Side-chain replacements in a minibinder against an XRE-family transcriptional regulator

Target, an XRE-family regulator from Alphaproteobacteria (possibly one domain of it): MEIREIFAHNLRAARQARGLSQEELAHRADIDRTYISSLERRVYGASIDVVDRLASVLEMEASDLLKRPTVGNRLPSAEPPKPDK

Starting minibinder, 93 residues: SSRHTLRVIDKALYAIMKEAGIDKDVVDDILNNVLEAVEEYGLNPKAIANVLKKAGVDAKLLLKIYEKRRPKIKKKSPEAAKILDEVLKIAAQ

Modelled complex:
């Protein structure tokens, strides 16, 4: 799963867990709803500043929005790939 | 610009649907479908109106609410007001 996909998943899950619409999250984060929609639909990648701002509004760490989801029946049978060089 | 026009349309449709009493998660879904239609067809009033028709919204109520807000919308973007005029006229047919 690519980082854009991970972020989009975690953002949507965290937003929905707090009962926030995209507009409500956008308003709290001072970001347009169309941009929130584009992030959750994986149309755009977010800057580090945007990730931090969204995490703050959602009362999370920025790193938690970038963490691989553990939900579902996925079998965690392999280590993450080592970084190349 | 097209991005400014879209932003004004999106905010206007959100506000009128919210005032019409449409549930916030339903408004998000409808507007995400509008964005997809704009991505495929541009700022095409018929394509956007078709999204609203398929969603089953009370387009006559939305038009009434829109007309109250139209002066402020036109001030932000005359192009957005022109498109919304046609979108809601088509959707209310």
């Amino acid at each position: 799963m690519e980082i854009r996909e991970i972020f989009a998943h975690n953002l949507r899950a965290a937003r929905q867990a707090r009962g926030l619409s995209q507009e409500e999250l956008a308003h709290r984060a001072d970001i347009d709803r169309t941009y929130i929609s584009s992030l959750e639909r994986r149309v755009y990648g977010a800057s580090i500043d945007v990730v931090d701002r969204l995490a703050s509004v959602l009362e999370m760490e920025a790193s938690d929005l970038l963490k691989r989801p553990t939900v579902g029946n996925r079998l965690p049978s392999a280590e993450p790939p080592k970084p190349d060089k | 610009s097209s991005r400014h026009t879209l932003r004004v349309i999106d905010k206007a449709l959100y506000a009128i649907m919210k005032e019409a009493g449409i549930d916030k998660d339903v408004v998000d879904d409808i507007l995400n479908n509008v964005l997809e239609a704009v991505e495929e067809y541009g700022l095409n009033p018929k394509a956007i109106a078709n999204v609203l028709k398929k969603a089953g919204v009370d387009a006559k109520l939305l038009l009434k609410i829109y007309e109250k807000r139209r002066p402020k919308i036109k001030k932000k973007s005359p192009e957005a007001a022109k498109i919304l005029d046609e979108v809601l006229k088509i959707a209310a047919q």

The site was a polar stretch of target helices and loops. From the binder's first helix, Arg7 formed a salt bridge with target Asp32, Asp10 paired with target Arg33, and Tyr14 rested on target Glu23. The binder's second helix ran across the site, from Lys24 beside target Gly19 to Glu39 beside target Arg41. All structures and effects on binding described here were computed, not measured. Each round made replacements in the parent sequence, meaning the best binder up to that point.

Round 1. Asp28→His changed a second-helix residue that lay against target Gln22 and hydrogen-bonded to its backbone. Predicted affinity was far lower than for the parent sequence. The variant could not be placed reliably on the target, perhaps because a bulky, mostly neutral ring is a poor substitute for a compact carboxylate.

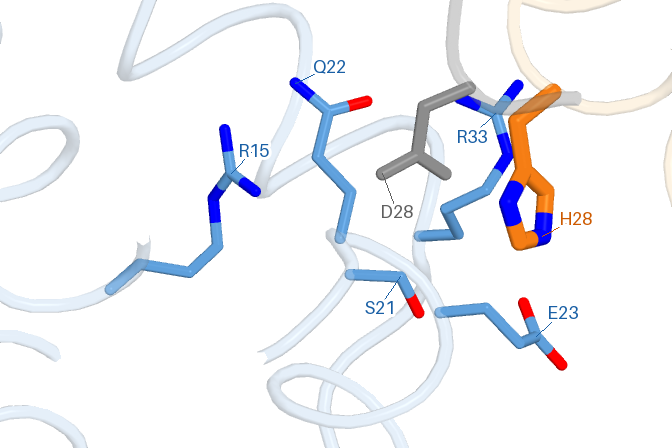
Asp28→His near target Arg15, Gln22 and Arg33, with the old side chain gray, the new one orange and target residues blue. The close-ups each come from a single predicted structure, whose polar contacts are dashed; the text goes by what most predictions agree on, which may be fewer bonds.

Round 2. Asn32→Ile, one turn further along, replaced an amide that hydrogen-bonded to target Gln22, Arg33 and Ser37. The modelled interface deteriorated sharply, and no dependable arrangement emerged. Isoleucine's side chain cannot form hydrogen bonds, so it probably left those polar partners unsatisfied.

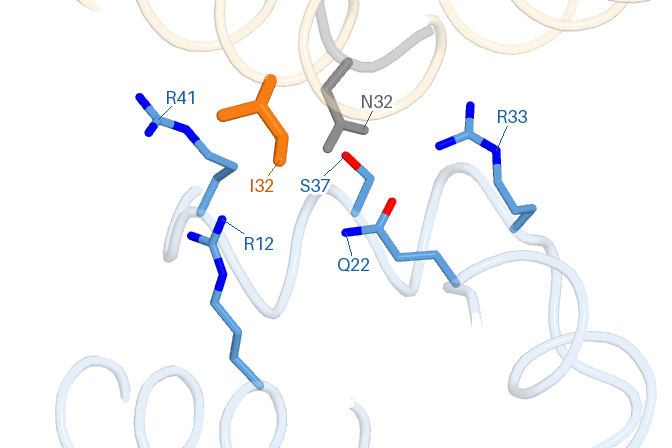
Asn32→Ile among target Gln22, Arg33 and Ser37.

Round 3. Asp10→Leu + Leu35→Phe altered the first and second helices together. Both old residues touched target Thr34, and Asp10 also paired with target Arg33. The variant was far inferior by the score, and its placement was uncertain. The lost charge, the larger ring or both could have been responsible.

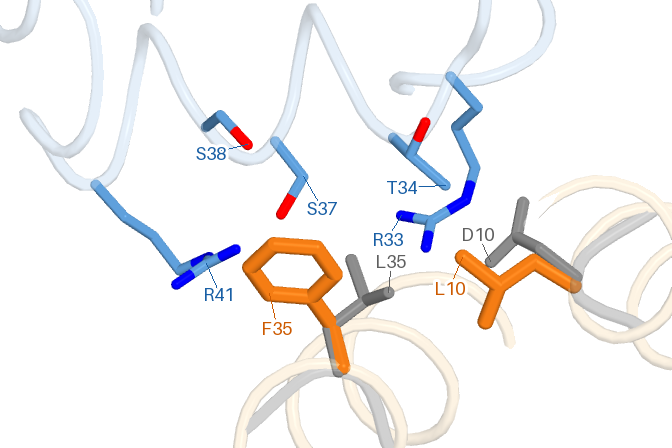
Asp10→Leu + Leu35→Phe laid onto the parent's pose, near target Arg33, Thr34 and Ser37.

Round 4. Leu31→Arg replaced a second-helix leucine that leaned on target Arg33. Predicted affinity came out much lower, with no well-defined complex. Leucine can lie along an arginine without any charge penalty, whereas a second arginine plausibly repelled it.

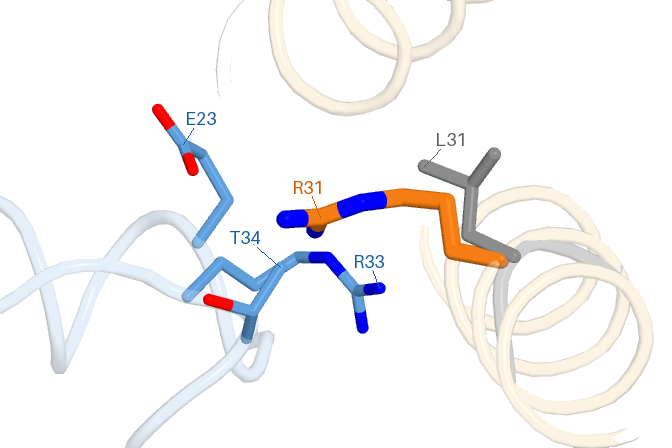
Leu31→Arg superimposed on the parent's pose, with target Glu23, Arg33 and Thr34.

Round 5. Leu35→Arg put a long, positive side chain where leucine had touched target Thr34. The modelled interface deteriorated severely. No contacts could be trusted, but the added length and a charge matching nearby target Arg33 and Arg41 were both possible causes.

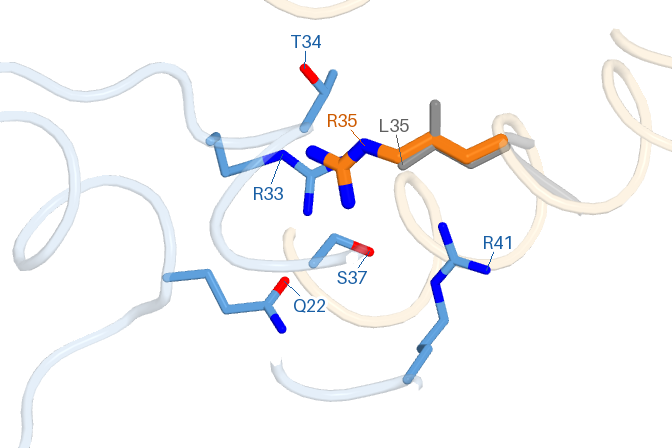
Leu35→Arg overlaid on the parent's pose, beside target Arg33, Thr34 and Arg41.

Round 6. Ser2→Pro + Lys11→Asn changed the first helix, where Ser2 had no lasting target contact and Lys11 only grazed target Asp32. By the score, the pair was inferior to the parent sequence, and the binding geometry became uncertain. Such sparse contacts did not explain the loss, although proline and asparagine can both make a helix less stable.

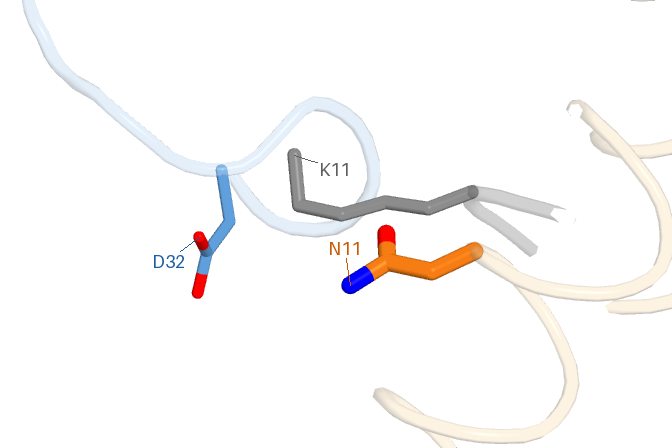
Lys11→Asn beside target Asp32.

Round 7. Glu40→Lys reversed the charge of a second-helix residue with no consistent partner on the target. Predicted affinity was higher, and Lys40 entered the parent sequence. The lysine found no regular partner either, so direct contacts did not account for the gain. A changed balance of charges within the binder was one possibility.

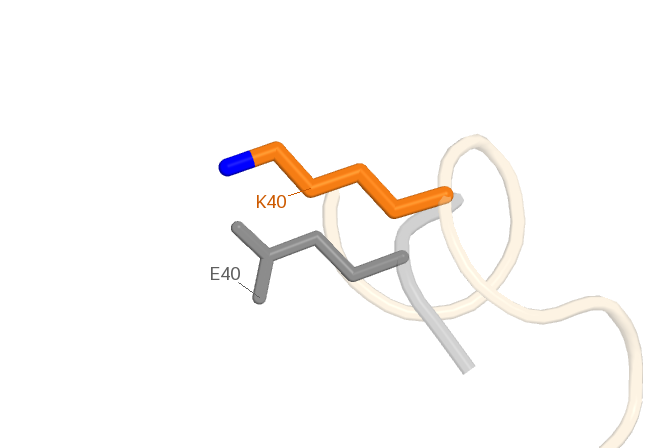
Glu40→Lys, with no target residue close enough to be drawn.

Round 8. Leu31→Trp + Asn32→Leu enlarged the residue resting on target Arg33 and removed the amide that bonded to target Gln22, Arg33 and Ser37 and now also touched Arg41. The result was far inferior by the score, without a convincing docked position. Losing the amide may have been enough, as round 2 suggested, but the tryptophan's effect was not isolated.

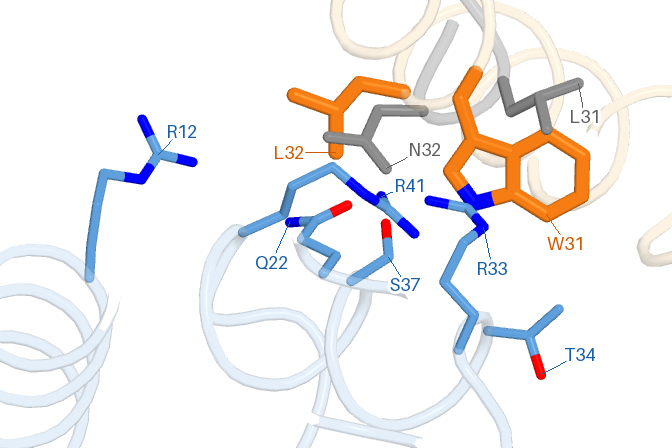
Leu31→Trp + Asn32→Leu laid onto the parent's pose, with target Gln22, Arg33, Ser37 and Arg41.

Round 9. Leu35→Glu exchanged the leucine against target Thr34 for an acid. Predicted affinity was far lower, and the model gave no reliable complex. Having target arginines nearby was evidently insufficient, perhaps because glutamate held its charge at an unsuitable distance while giving up the leucine's packing.

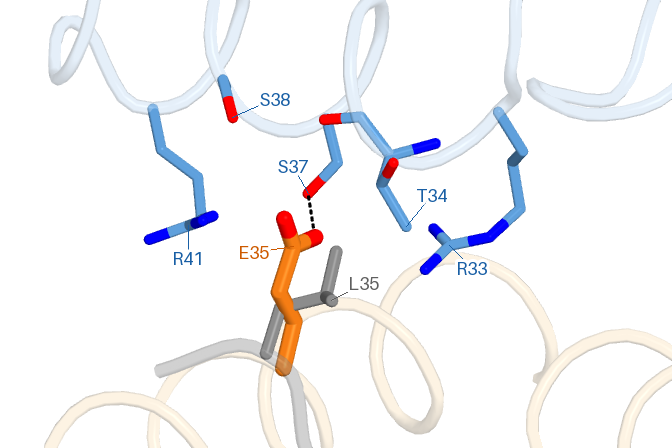
Leu35→Glu near target Arg33, Thr34, Ser37 and Arg41.

Round 10. Glu39→Leu replaced a second-helix acid that formed a salt bridge with target Arg41 and touched target Val43. The modelled interface deteriorated greatly, leaving the binder's position unresolved. The charge pair probably mattered more than any hydrophobic contact leucine could offer the valine.

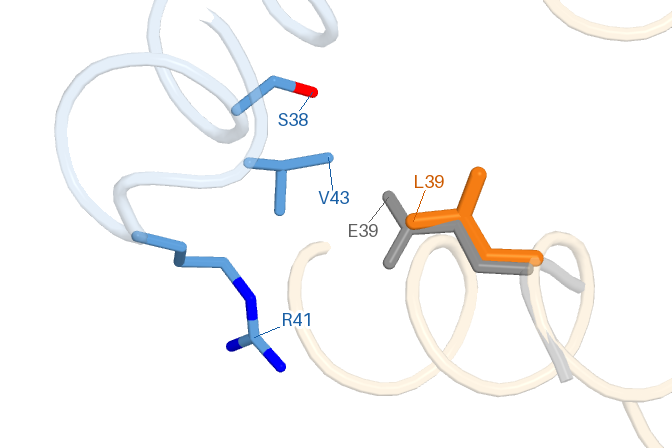
Glu39→Leu beside target Ser38, Arg41 and Val43.

Round 11. Asp28→His + Leu31→Asp moved a negative charge one turn along the second helix. In the parent sequence, Asp28 held the backbone of target Gln22 and paired with target Arg33, against which Leu31 lay. This variant proved far inferior by the score and could not be docked with confidence. The new acid apparently could not make up for a replacement that had already been costly alone.

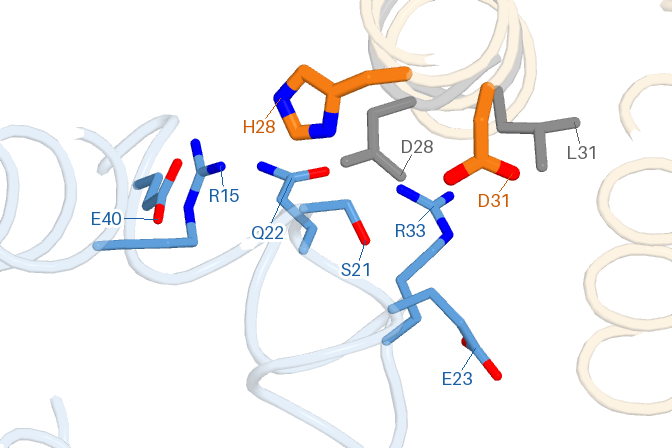
Asp28→His + Leu31→Asp overlaid on the parent's pose, near target Arg15, Gln22 and Arg33.

Round 12. Lys24→Thr shortened a second-helix residue that hydrogen-bonded to the backbone of target Gly19, lay against target Ser21 and Glu24, and formed a salt bridge with the latter. Predicted affinity was lower. Threonine kept only the Ser21 contact, presumably lacking the reach and positive charge needed for the others.

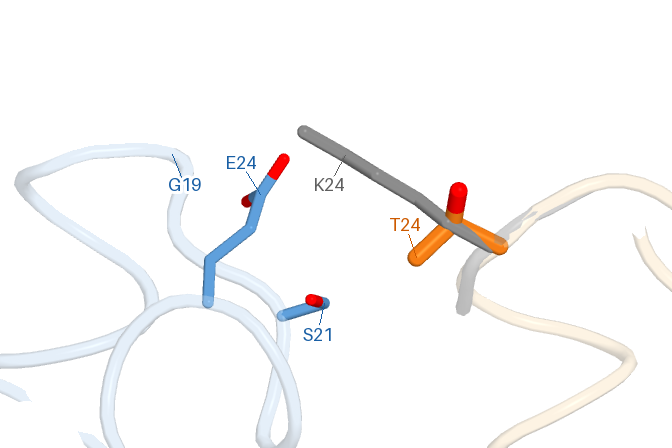
Lys24→Thr with target Gly19, Ser21 and Glu24.

Round 13. Asp28→Asn substituted a similarly sized amide for the acid that engaged target Gln22 and Arg33. The modelled interface deteriorated steeply, and no trustworthy arrangement remained. Because the shape had hardly changed, the loss pointed to the carboxylate itself, which carries a charge and accepts hydrogen bonds through both oxygens.

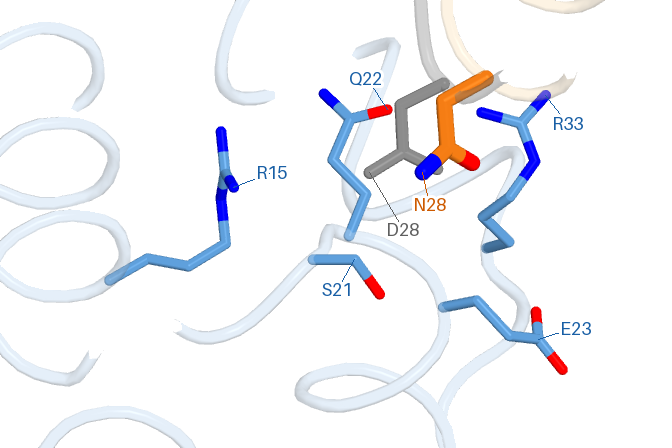
Asp28→Asn near target Arg15, Gln22 and Arg33.

Round 14. Asn32→Asp + Ala81→Val added a charge at the binder position contacting target Gln22, Arg33, Ser37 and Arg41, and enlarged a fifth-helix residue with no sustained target contact. The combination was inferior by the score. Binder Asp32 formed a salt bridge with Arg33 and kept the Ser37 hydrogen bond, but lost Gln22 and Arg41, while Val81 stayed out of the interface. The cost could have come from those lost contacts or from valine's effect on the fold.

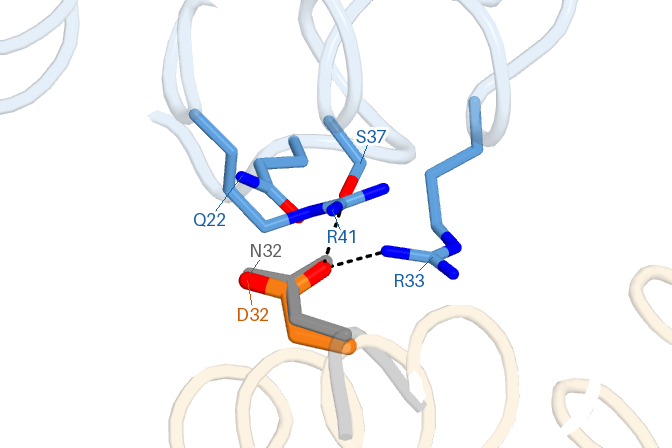
Asn32→Asp among target Gln22, Arg33, Ser37 and Arg41.

Round 15. Asp28→Val placed a branched hydrocarbon where aspartate had met the backbone of target Gln22 and the charge of target Arg33. Much lower predicted affinity followed, with no clear binding mode. Valine could supply neither polar interaction, which fitted the earlier signs that this position needed its carboxylate.

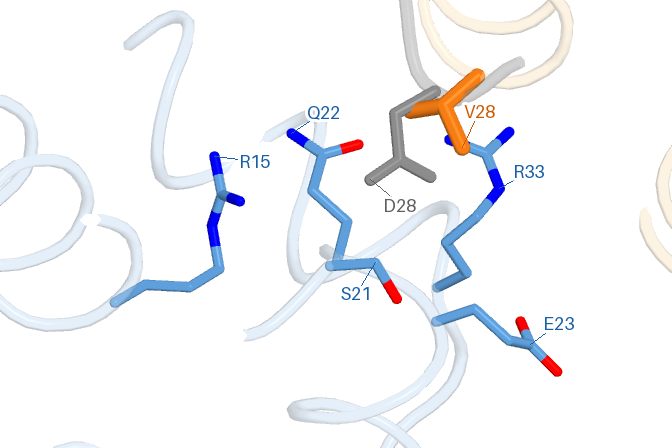
Asp28→Val beside target Ser21, Gln22 and Arg33.

Round 16. Asp25→Phe replaced a second-helix acid that only brushed target Ser21. The modelled interface improved, and Phe25 joined Lys40 in the parent sequence. The ring lay across the target loop at Gly19, Leu20 and Ser21. It likely helped by covering surface that the small aspartate had left unused, without sacrificing an established polar contact.

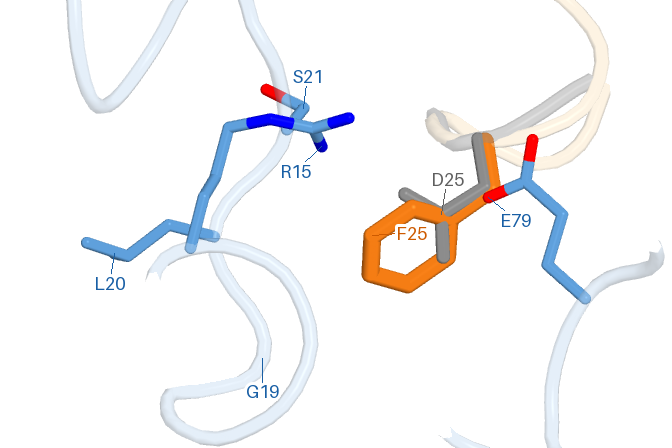
Asp25→Phe near target Gly19, Leu20 and Ser21, with the old binder laid onto the new pose.

Round 17. Asn32→Asp + Leu35→Asp put short acids on successive turns of the second helix. Asn32 had contacted target Gln22, Arg33, Ser37 and Arg41, and Leu35 had touched target Thr34. Predicted affinity was far higher, and both replacements passed into the parent sequence. Binder Asp32 paired with target Arg12 while retaining Gln22, Ser37 and Arg41, and binder Asp35 paired with Arg33 and hydrogen-bonded to Ser37. Elsewhere, binder Phe25 reached target Gln16, binder Asp10 came near the like charge of target Glu23, and binder Arg7, Lys24 and Glu36 lost some packing. The acids may have worked by each taking its own arginine, unlike in round 14, with aspartate fitting position 35 better than the longer glutamate. Neither could be credited alone, and the parent sequence had also gained Phe25 since those rounds.

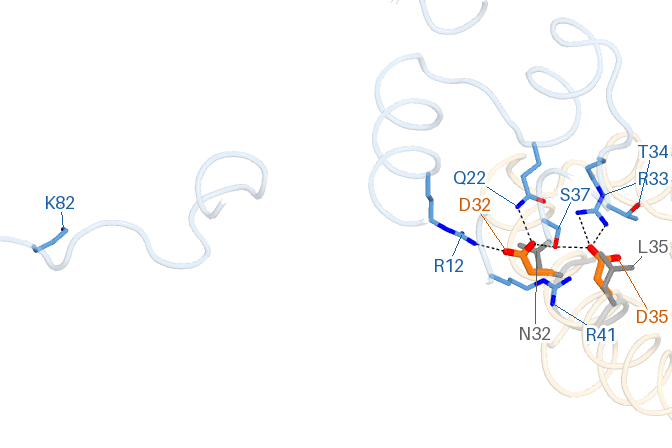
Asn32→Asp + Leu35→Asp with target Arg12, Gln22, Arg33, Ser37 and Arg41.

Round 18. Asp28→His was tried in this more acidic parent sequence, where Asp28 paired with target Arg15, touched target Ser21 and Gln22, and still bonded to the Gln22 backbone. The variant was far inferior by the score and lacked a credible placement. The added salt bridges apparently could not stand in for this aspartate.

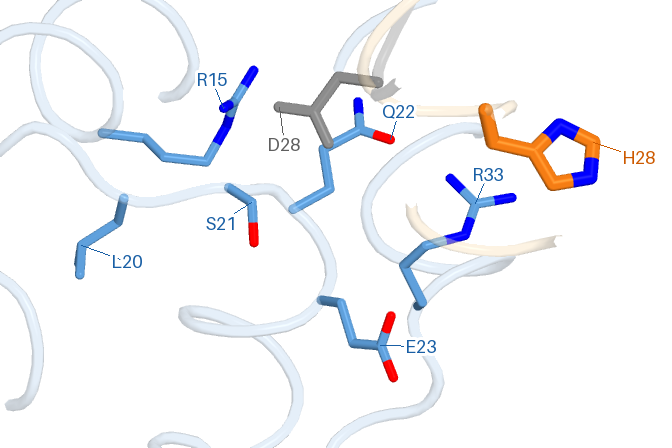
Asp28→His beside target Arg15, Ser21 and Gln22.

The best design overall came from round 17 and carried Asp25→Phe + Asn32→Asp + Leu35→Asp + Glu40→Lys. Its interface was modelled with confidence, and its predicted affinity was far higher than that of the starting design.

Final sequence: SSRHTLRVIDKALYAIMKEAGIDKFVVDDILDNVDEAVEKYGLNPKAIANVLKKAGVDAKLLLKIYEKRRPKIKKKSPEAAKILDEVLKIAAQ

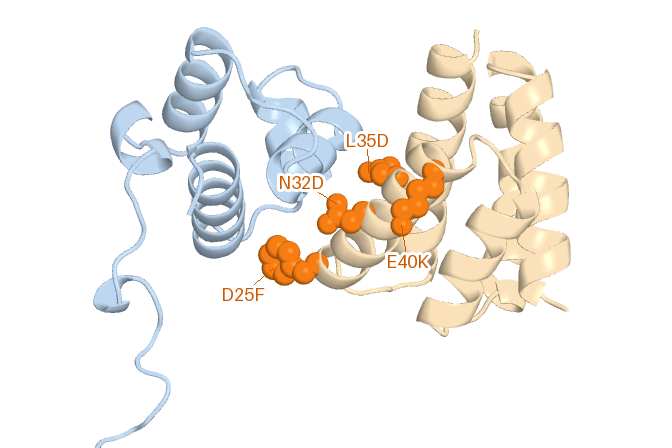
The final complex, with the target pale blue, the binder pale orange and side chains that differ from the start as orange spheres.

Against this target, the predictions favored a helix presenting a row of acids to the target's arginines. In the final model, binder Asp28 met Arg15, binder Asp29 and Asp32 met Arg12, binder Asp35 and first-helix Asp10 met Arg33, and binder Glu39 met Arg41. The evidence was strongest for Asp28, which held the backbone of target Gln22 in every parent sequence and could not be exchanged even for asparagine. Binder position 32 favored a small hydrogen-bonding side chain, with aspartate seen to help only alongside Asp35.

Around those acids, the predictions favored an aromatic ring at binder position 25 over the target loop, a long positive side chain at position 24 reaching target Glu24, and leucine at position 31 against target Arg33. Binder Lys40 also helped, for unclear reasons. They disfavored hydrophobic replacements at binder positions 28, 32 and 39, arginine at 31 or 35, and glutamate at 35. Negative charge appeared to pay off only when side-chain length and neighboring residues let it meet a particular partner on the target.